Editing an antibody Fv against citrate lyase acyl carrier protein

The target, citrate lyase acyl carrier protein from Bacillota: MKLIRNGTCGSLQSNDCLVKVSKNSSNENKIIIESIVKEEFGEEIQEVIVNKLNELDIESCIVEIEDKGALNFTISARVETAIRRAI

The starting Fv, numbered sequentially along VH and VL: VH: QVQLQQSGAELVKPGASVKLSCTPSGFTITDASMQWVKQRPEQGLEWIGRISLYFDELKYDPKFQGKATITADTSSNTAYLQLSSLTSEDTAVYYCASTNLGEANGRAMAYWGQGTTVTVSS VL: DIEMTQSPSSLGVSVGEKVTMSCKSSQNLVSSRSGKNYLAWYQQKPGQSPKLLIYWASTRASGVPDRFTGTGSGTDFTLTISSVKAEDLAVYYCQQTLSYPFTFGAGTKLELK

In silico complex, binder last:
Amino acid sequence: MKLIRNGTCGSLQSNDCLVKVSKNSSNENKIIIESIVKEEFGEEIQEVIVNKLNELDIESCIVEIEDKGALNFTISARVETAIRRAI
Amino acid sequence: QVQLQQSGAELVKPGASVKLSCTPSGFTITDASMQWVKQRPEQGLEWIGRISLYFDELKYDPKFQGKATITADTSSNTAYLQLSSLTSEDTAVYYCASTNLGEANGRAMAYWGQGTTVTVSS
Amino acid sequence: DIEMTQSPSSLGVSVGEKVTMSCKSSQNLVSSRSGKNYLAWYQQKPGQSPKLLIYWASTRASGVPDRFTGTGSGTDFTLTISSVKAEDLAVYYCQQTLSYPFTFGAGTKLELK
């Protein structure tokens, strides 16, 4: 699937994350992570995001996440909703 | 297509240093995790260390502290492994390996270079 | 360091046989955040670089045939080849990627009988 607009989901409240998705000019996904747990869990957060994009058959987008300690389930749900709002 | 091109074979004397290179094509090292692995003749794999520019992380197996130095140069899109104070125990094939941020592999090494043979001879 | 123990060190097999090999870790490989097992399997054929087969204990890497199956959790892991082909003759390594240093097992050599 391809993005036709920007999408956003979530908040900057404690234990939440704000996800923004947009079109990428290249034929790959780009993931930009800011997180209060980036040093310890940044790679696992990246893996959650990539897995959700693959599940939704997204091959080219930019995902920007600002995470305030969200659970992996929450991150996955915010990414999915942001993508669905962009397609 | 992703490929990791490593520098050529090295024949060096004990006590010298050598600097090996690894240049990916198909992605940039700023979006990758680059790792180095040693394999002595007829032996198993030994993890040396990992550099991730995106996560600002550089880690070594303690066995290679002081022996190995891992660096990266974004302008040449190249990762390096420097081995110092070479001995016969450093005679091995050295692999670079990687994955990129567009993939999730549990920190496993999805792409491998062809290996660089370092021979330390007296 | 997390120690990785593979068994057996070598196996003689015939084409078409089912093969299993073991990898055991000295510590639990489950991430407290994701619940995933940070265990990978690699295949190395003679004169070649290693090739990623399995990650997260049971997920096949892209292009890996479905005759290769990873199973297990925690400290005990198994690689199974359901019907060995001649091209599967290699050394198989497990690796943990949960905590530094990312240690390898010593390998299991699969040989034609």
């Amino acid at each position: 699937m391809k993005l036709i607009r920007n999408g956003t989901c979530g908040s900057l409240q404690s234990n939440d994350c704000l996800v923004k998705v947009s079109k990428n000019s290249s034929n790959e996904n780009k993931i930009i992570i800011e997180s209060i747990v980036k040093e310890e869990f940044g790679e696992e957060i990246q893996e959650v995001i990539v897995n959700k994009l693959n599940e939704l058959d997204i091959e080219s987008c930019i995902v920007e996440i600002e995470d305030k300690g969200a659970l992996n389930f929450t991150i996955s749900a915010r990414v999915e909703t942001a993508i669905r709002r962009a397609i | 297509q992703v490929q990791l091109q490593q520098s050529g074979a090295e024949l060096v004397k004990p006590g010298a240093s050598v600097k090996l290179s690894c240049t990916p094509s198909g992605f940039t090292i700023t979006d990758a995790s680059m790792q180095w692995v040693k394999q002595r003749p007829e032996q198993g794999l030994e993890w040396i260390g990992r550099i991730s520019l995106y996560f600002d992380e550089l880690k070594y197996d303690p066995k290679f502290q002081g022996k190995a130095t891992i660096t990266a140069d974004t302008s040449s899109n190249t990762a390096y492994l420097q081995l110092s104070s070479l001995t016969s125990e450093d005679t091995a094939v050295y692999y670079c390996a990687s994955t990129n941020l567009g993939e999730a592999n549990g920190r496993a090494m999805a792409y491998w270079g062809q290996g660089t043979t370092v021979t330390v001879s007296s | 360091d997390i120690e990785m123990t593979q068994s057996p060190s070598s196996l003689g097999v015939s084409v078409g046989e089912k093969v299993t090999m073991s990898c055991k870790s000295s510590q639990n490989l489950v991430s407290s955040r994701s619940g995933k097992n940070y265990l990978a399997w690699y295949q190395q054929k003679p004169g070649q670089s290693p090739k990623l087969l399995i990650y997260w204990a049971s997920t096949r890497a892209s292009g890996v045939p479905d005759r290769f199956t990873g199973t297990g959790s925690g400290t005990d892991f198994t690689l199974t080849i359901s019907s060995v082909k001649a091209e599967d003759l290699a050394v198989y390594y497990c690796q943990q990627t949960l905590s530094y240093p990312f240690t390898f097992g010593a390998g299991t050599k699969l040989e034609l009988k």

Every structure and binding outcome here comes from computation, not experiment.

Step 1. VH Y54E and F55L alter CDR-H2, where Tyr54 hydrogen-bonds to the backbone of target Ile31 and Ile33, and Phe55 rests against target Lys38, Gly42 and Glu43. The variant is predicted to bind about as well as the starting design, which remains the current lead. VH Glu54 still bonds to the Ile33 backbone and Leu55 still covers Glu43, perhaps enough to compensate.

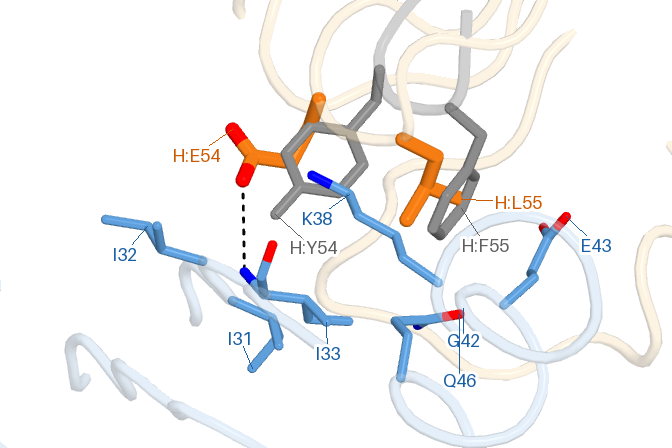
VH Y54E and F55L near target Ile31, Ile33, Lys38 and Glu43, with old side chains gray, new ones orange and target residues blue. Throughout, dashed lines are the polar contacts of just the one model drawn; a bond that most other predictions lack is treated as absent in the text.

Step 2. VH Y54E is paired with VL Y38N, replacing a CDR-L1 tyrosine that hydrogen-bonds to target Glu44 and Glu47. Once these edits are made, the predicted interaction is severely undermined, with no reliable placement on the target. Since Y54E was tolerated alongside F55L, suspicion falls on the shorter VL Asn38.

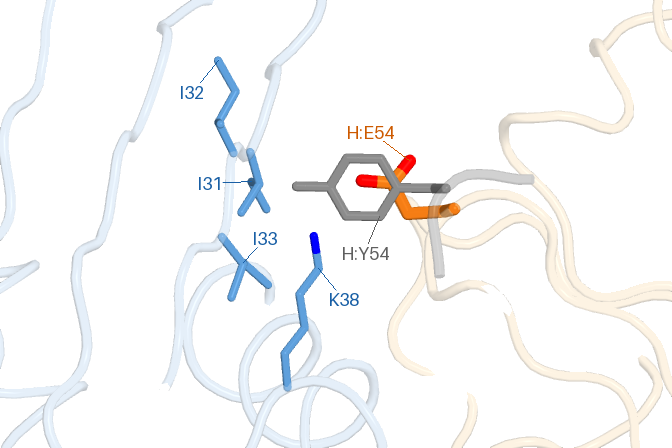
VH Y54E near target Ile31, Ile33 and Lys38.

Step 3. VH F55Y adds a hydroxyl to the ring beside target Gly42. VL R33L replaces a CDR-L1 arginine that lies against target Phe41, Glu44, Ile45 and Asn72, hydrogen-bonding to Asn72 and the Ala70 backbone. This variant behaves as a badly compromised binder in the model, with no trustworthy bound structure. Leucine cannot supply arginine's side-chain hydrogen bonds, though either edit could be responsible.

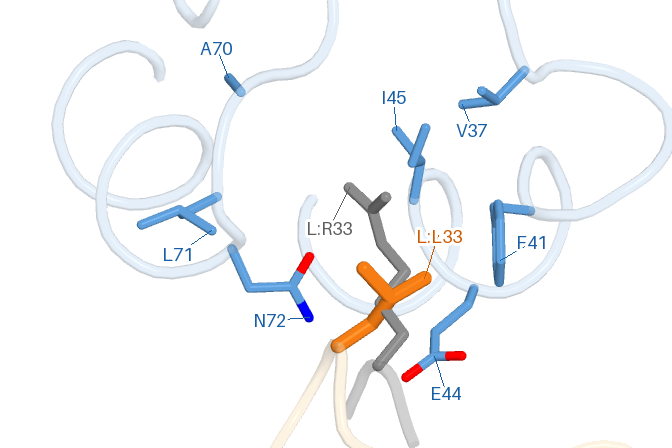
VL R33L near target Phe41, Glu44, Ala70 and Asn72.

Step 4. VH F55Y now stands alone, on the ring covering target Lys38, Gly42 and Glu43. The variant is predicted to bind much like the current lead, which stays. VH Tyr55 keeps that packing and adds hydrogen bonds to target Gln46 and the Gly42 backbone, without evident benefit. This points to VL R33L as the problem in step 3.

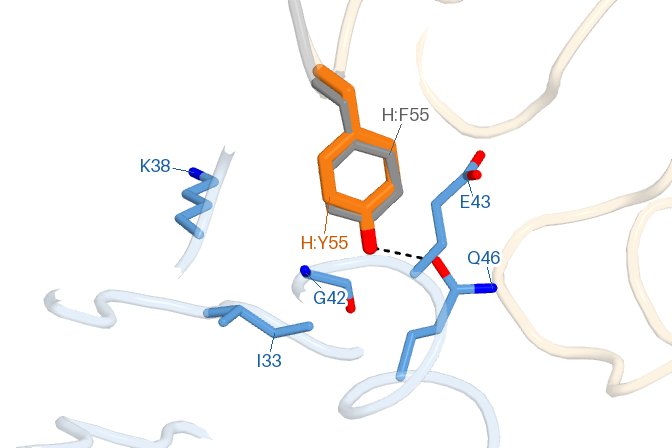
VH F55Y near target Lys38, Gly42, Glu43 and Gln46.

Step 5. In CDR-H2, VH Y54F removes the hydroxyl from the ring that bonds to the target's strand backbone, while L58I changes a residue with no lasting contact. With both made, the predicted interaction is strengthened, and this becomes the current lead. VH Phe54 packs against target Ile31 and Ile33, plausibly a good hydrophobic match, and VL Tyr100 gains a hydrogen bond to target Glu43. VH Ile58 remains uninvolved, though an indirect contribution is possible.

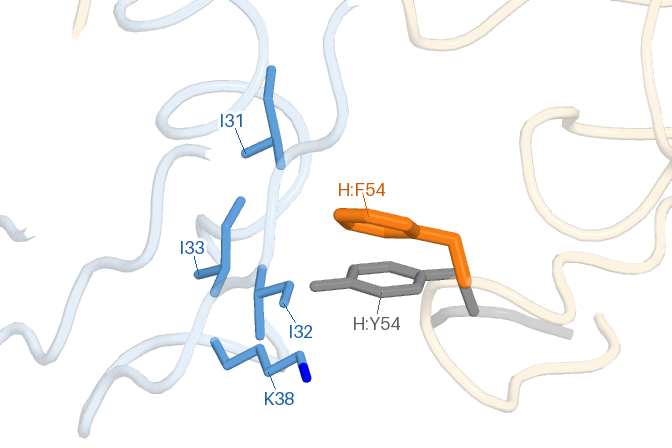
VH Y54F near target Ile31 and Ile33.

Step 6. VL R33Y replaces the arginine bonded to target Ala70 and Asn72, and VL Y100A trims the CDR-L3 tyrosine touching target Glu43. The variant behaves as a far poorer binder in the model. VL Tyr33 keeps the packing but loses the Ala70 bond, and Ala100 loses contact altogether. Bulk alone may not replace these polar interactions.

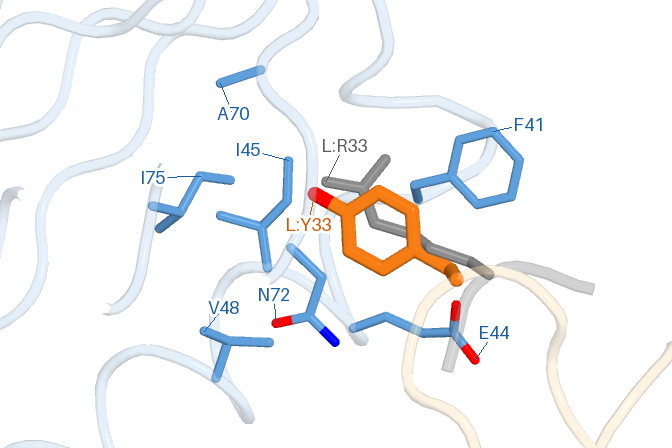
VL R33Y near target Phe41, Glu44, Ala70 and Asn72.

Step 7. VL S34N and Y38R change CDR-L1 residues that hydrogen-bond to target Glu44 and Glu47, respectively. The variant is predicted to bind far more weakly than the current lead, and its position on the target is uncertain. Arginine looks attractive beside glutamates, but shape may matter more here than added charge.

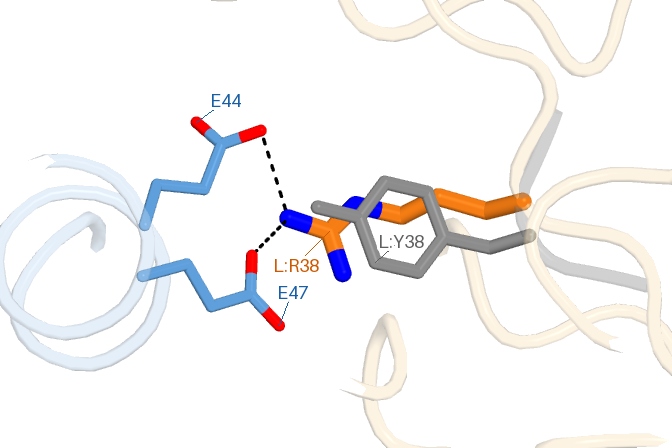
VL Y38R near target Glu44 and Glu47.

Step 8. VL S34T adds just a methyl group to the serine bonded to target Glu44. Once it is made, the predicted interaction is drastically undermined, leaving no dependable docking arrangement. Threonine keeps the hydroxyl, so the site probably demands serine's particular size and geometry.

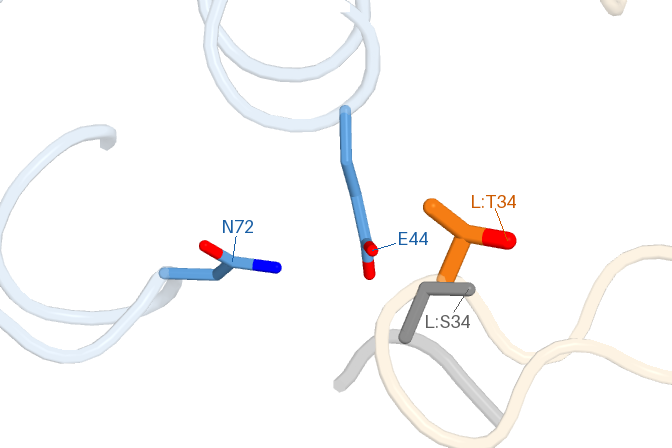
VL S34T near target Glu44 and Asn72.

Step 9. VH F55R replaces the ring beside target Lys38 and Gly42, while VL S34A removes the hydroxyl bonded to target Glu44. The variant is modelled as a much worse binder, without a credible complex. Charge near Lys38, the missing hydroxyl, or both could explain it.

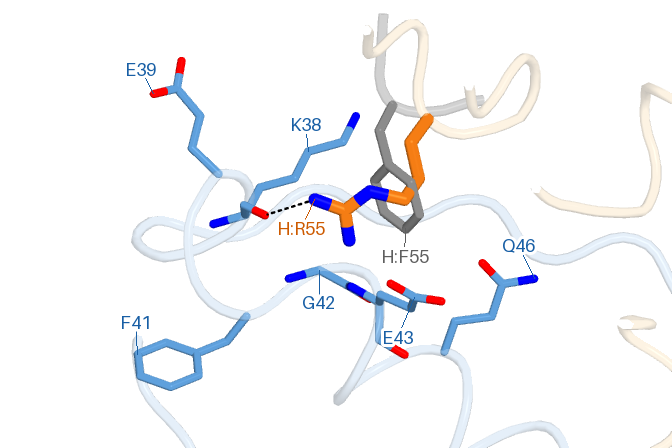
VH F55R near target Lys38, Gly42 and Glu43.

Step 10. VH F55V shrinks the side chain spanning target Lys38, Gly42 and Glu43. This variant is predicted to be a weaker binder than the current lead. VH Val55 no longer reaches Glu43, and neighboring Phe54 loses target Ile31. Valine seems too short, whereas leucine and tyrosine both reached Glu43.

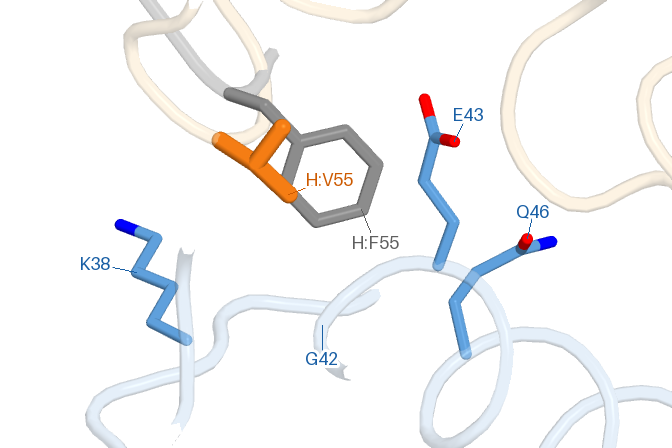
VH F55V near target Lys38, Gly42 and Glu43.

Step 11. VH R107K alters the CDR-H3 salt bridge to target Glu43, and VL R33P replaces the arginine lying across target Phe41 and Asn72. With these edits, the predicted interaction is greatly weakened, and no convincing pose emerges. Lysine keeps the charge but not arginine's geometry, and proline may distort CDR-L1; their effects cannot be separated.

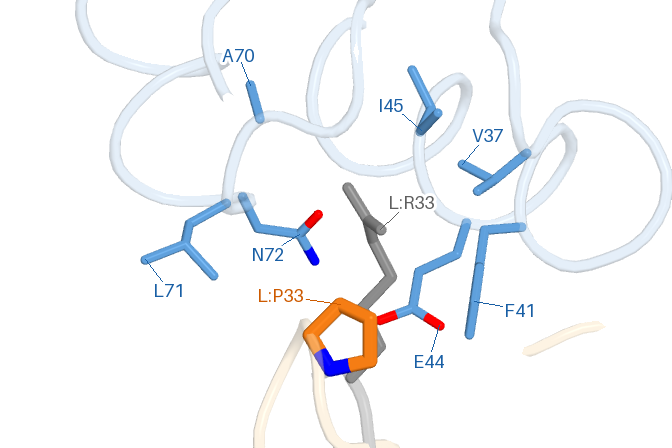
VL R33P near target Phe41, Glu44, Ala70 and Asn72.

Step 12. VH S33N lengthens a CDR-H1 residue with no steady hold on the target. The variant behaves as an improved binder in the model and becomes the current lead. VH Asn33 hydrogen-bonds to target Glu43, probably because its amide reaches where serine could not. The backbone of VH Glu103 also gains a bond to target Gln46.

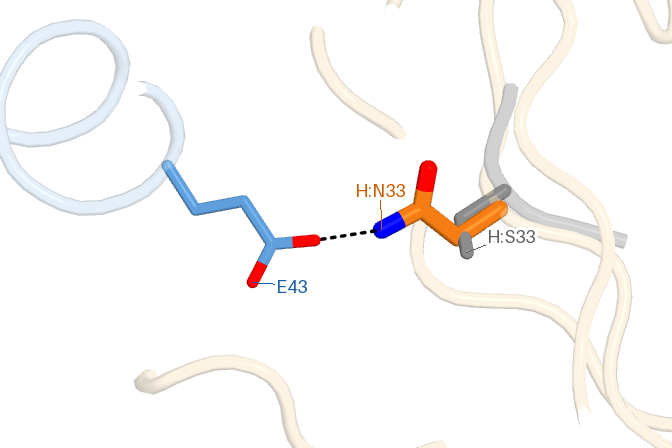
VH S33N near target Glu43.

Step 13. VH E57D shortens a CDR-H2 residue that grazes target Glu39, and VH G102L adds a side chain where CDR-H3 only brushes target Val50. The variant is a stronger predicted binder and takes over as the current lead. VH Leu102 packs against target Glu28, while Asp57 makes no lasting contact. Extra packing, less acid repulsion, or both may help.

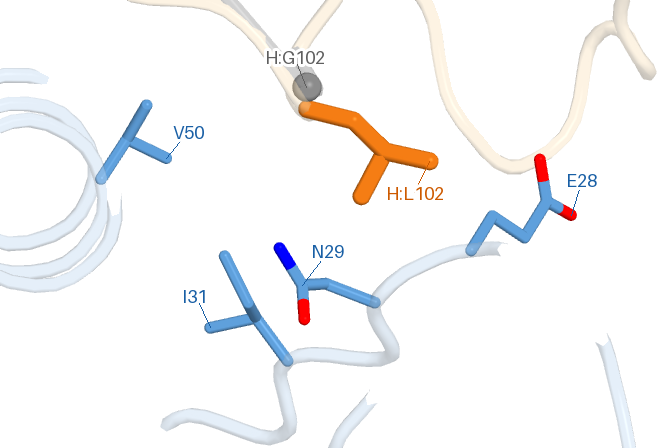
VH G102L near target Glu28, Ile31 and Val50.

Step 14. VH F55D replaces the ring over target Gly42 and Glu43, and VH G106R enlarges a CDR-H3 glycine whose backbone bonds to target Glu47. Once both are made, the predicted interaction is heavily undermined. VH Asp55 puts negative charge beside Glu43. VH Arg106 reaches target Gln46 and Glu47, but VH Leu101 and Glu103 lose their backbone bonds to Gln46, suggesting a displaced loop.

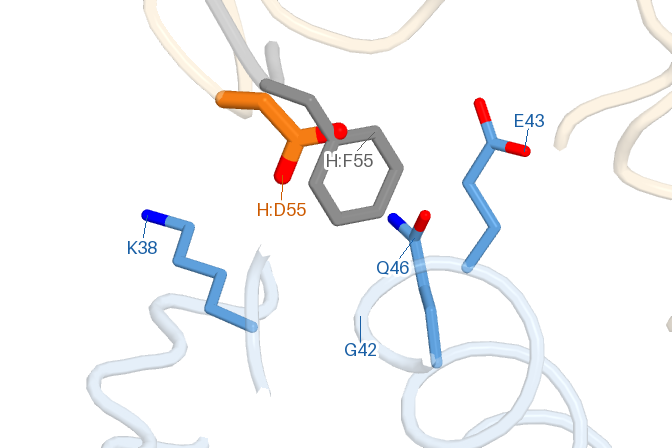
VH F55D near target Lys38, Gly42 and Glu43.

Step 15. VH R107H replaces the arginine now salt-bridged to target Glu43 and Glu44, and VL S31H replaces a CDR-L1 serine bonded to Glu44. The variant behaves as a far weaker binder in the model. VH His107 makes only glancing contact, and VL His31 packs against Glu44 without hydrogen bonding. Shorter than arginine and mostly neutral, histidine likely cannot sustain the salt bridges.

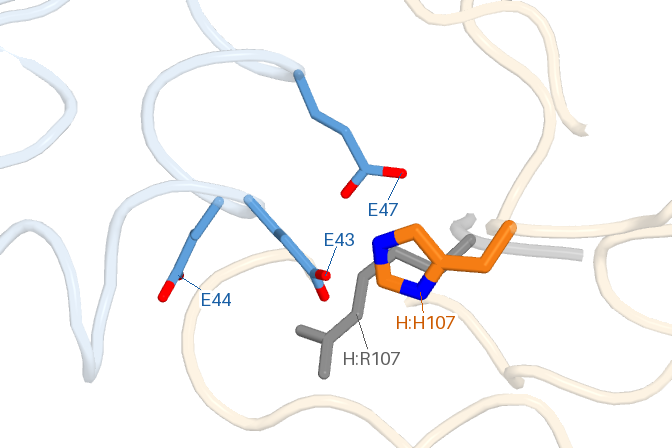
VH R107H near target Glu43, Glu44 and Glu47.

Step 16. VH N105D changes a CDR-H3 residue skimming target Glu47, while VL Y38L removes the tyrosine that packs against target Glu44 and Glu47 and bonds to the latter. The variant is predicted to bind more weakly than the current lead. VL Leu38 only grazes Glu44, and VL Trp56 loses Glu47. VH Asp105 remains marginal, though its charge may be unwelcome.

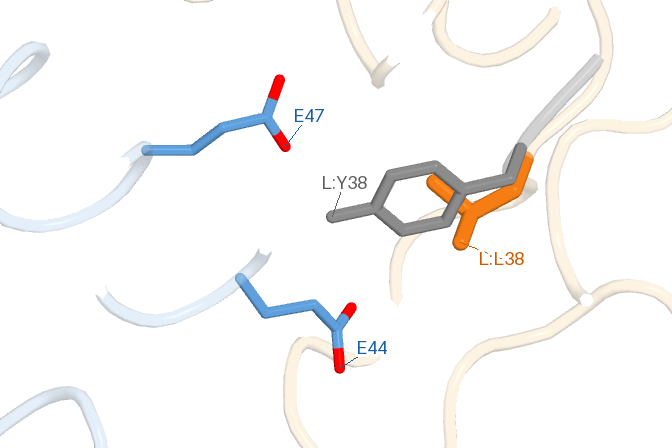
VL Y38L near target Glu44 and Glu47.

Step 17. VL V30L changes a CDR-L1 residue without steady contact, and VL Y100L replaces the tyrosine bonded to target Glu43. With both in place, the predicted interaction is undermined. Neither leucine engages the target, and VH Gly106 and Arg107 lose their backbone bonds to target Glu47. As in step 6, losing the tyrosine is a plausible cause.

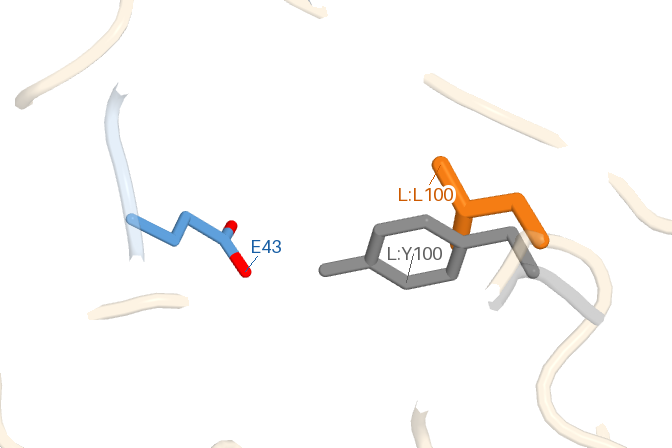
VL Y100L near target Glu43.

Step 18. VH L102G removes the side chain against target Glu28, and VH E103Y changes a CDR-H3 residue whose backbone bonds to target Gln46. The variant behaves as a compromised binder in the model. VH Gly102 bonds through its backbone to target Asn54, but Tyr103 makes only faint contact, and VH Asn33 loses target Glu43. The loop has probably shifted.

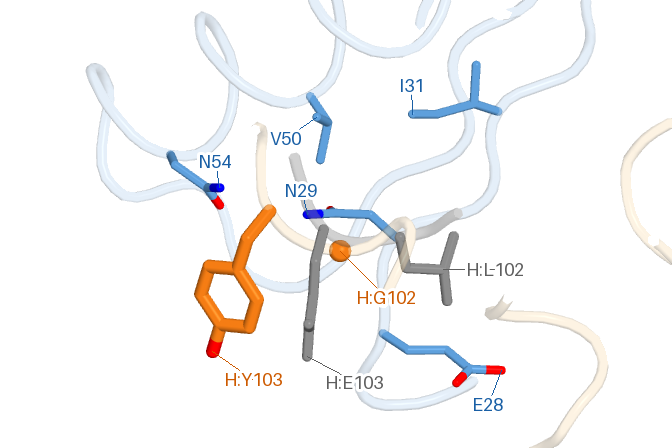
VH L102G and E103Y near target Glu28, Val50 and Asn54.

The best design is the lead from step 13, carrying VH S33N, Y54F, E57D, L58I and G102L with VL unchanged. It is predicted to bind far better than the start, with a confidently modelled interface.

Its sequence: VH: QVQLQQSGAELVKPGASVKLSCTPSGFTITDANMQWVKQRPEQGLEWIGRISLFFDDIKYDPKFQGKATITADTSSNTAYLQLSSLTSEDTAVYYCASTNLLEANGRAMAYWGQGTTVTVSS VL: DIEMTQSPSSLGVSVGEKVTMSCKSSQNLVSSRSGKNYLAWYQQKPGQSPKLLIYWASTRASGVPDRFTGTGSGTDFTLTISSVKAEDLAVYYCQQTLSYPFTFGAGTKLELK

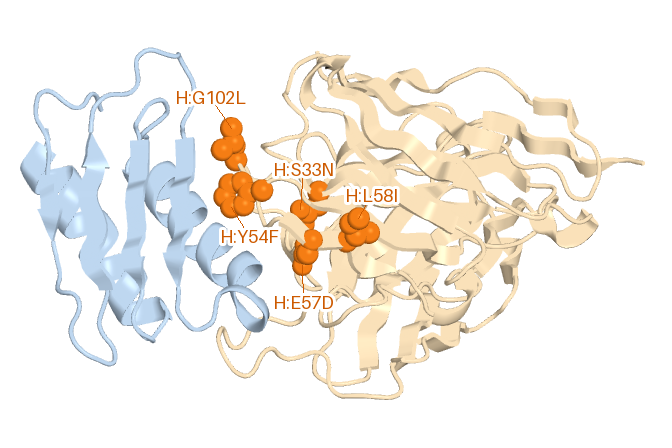
The final complex, with the target pale blue, the binder pale orange and side chains that differ from the start as orange spheres.

The predictions favor surrounding the target's acidic helix with well-placed positive charges and hydrogen-bond donors. Target Glu43 takes VH Arg50, Arg107 and Asn33, plus VL Tyr100. Target Glu44 takes VH Arg107 and the small hydroxyls of VL Ser31 and Ser34, while Glu47 takes VL Tyr38 and Trp56. VL Arg33 supplies both packing and hydrogen bonds around target Phe41, Ala70 and Asn72.

Around that core, the predictions favor phenylalanine at VH 54 against target Ile31 and Ile33, a large uncharged residue at VH 55, and leucine at VH 102, with the CDR-H3 backbone still bonded to target Gln46 and Glu47. The clearest things to avoid are threonine at VL 34 and valine at VH 55. Replacing VL Arg33, Tyr38, Tyr100 or VH Arg107, or putting charge at VH 55, also looks unfavorable, although that evidence comes only from paired edits.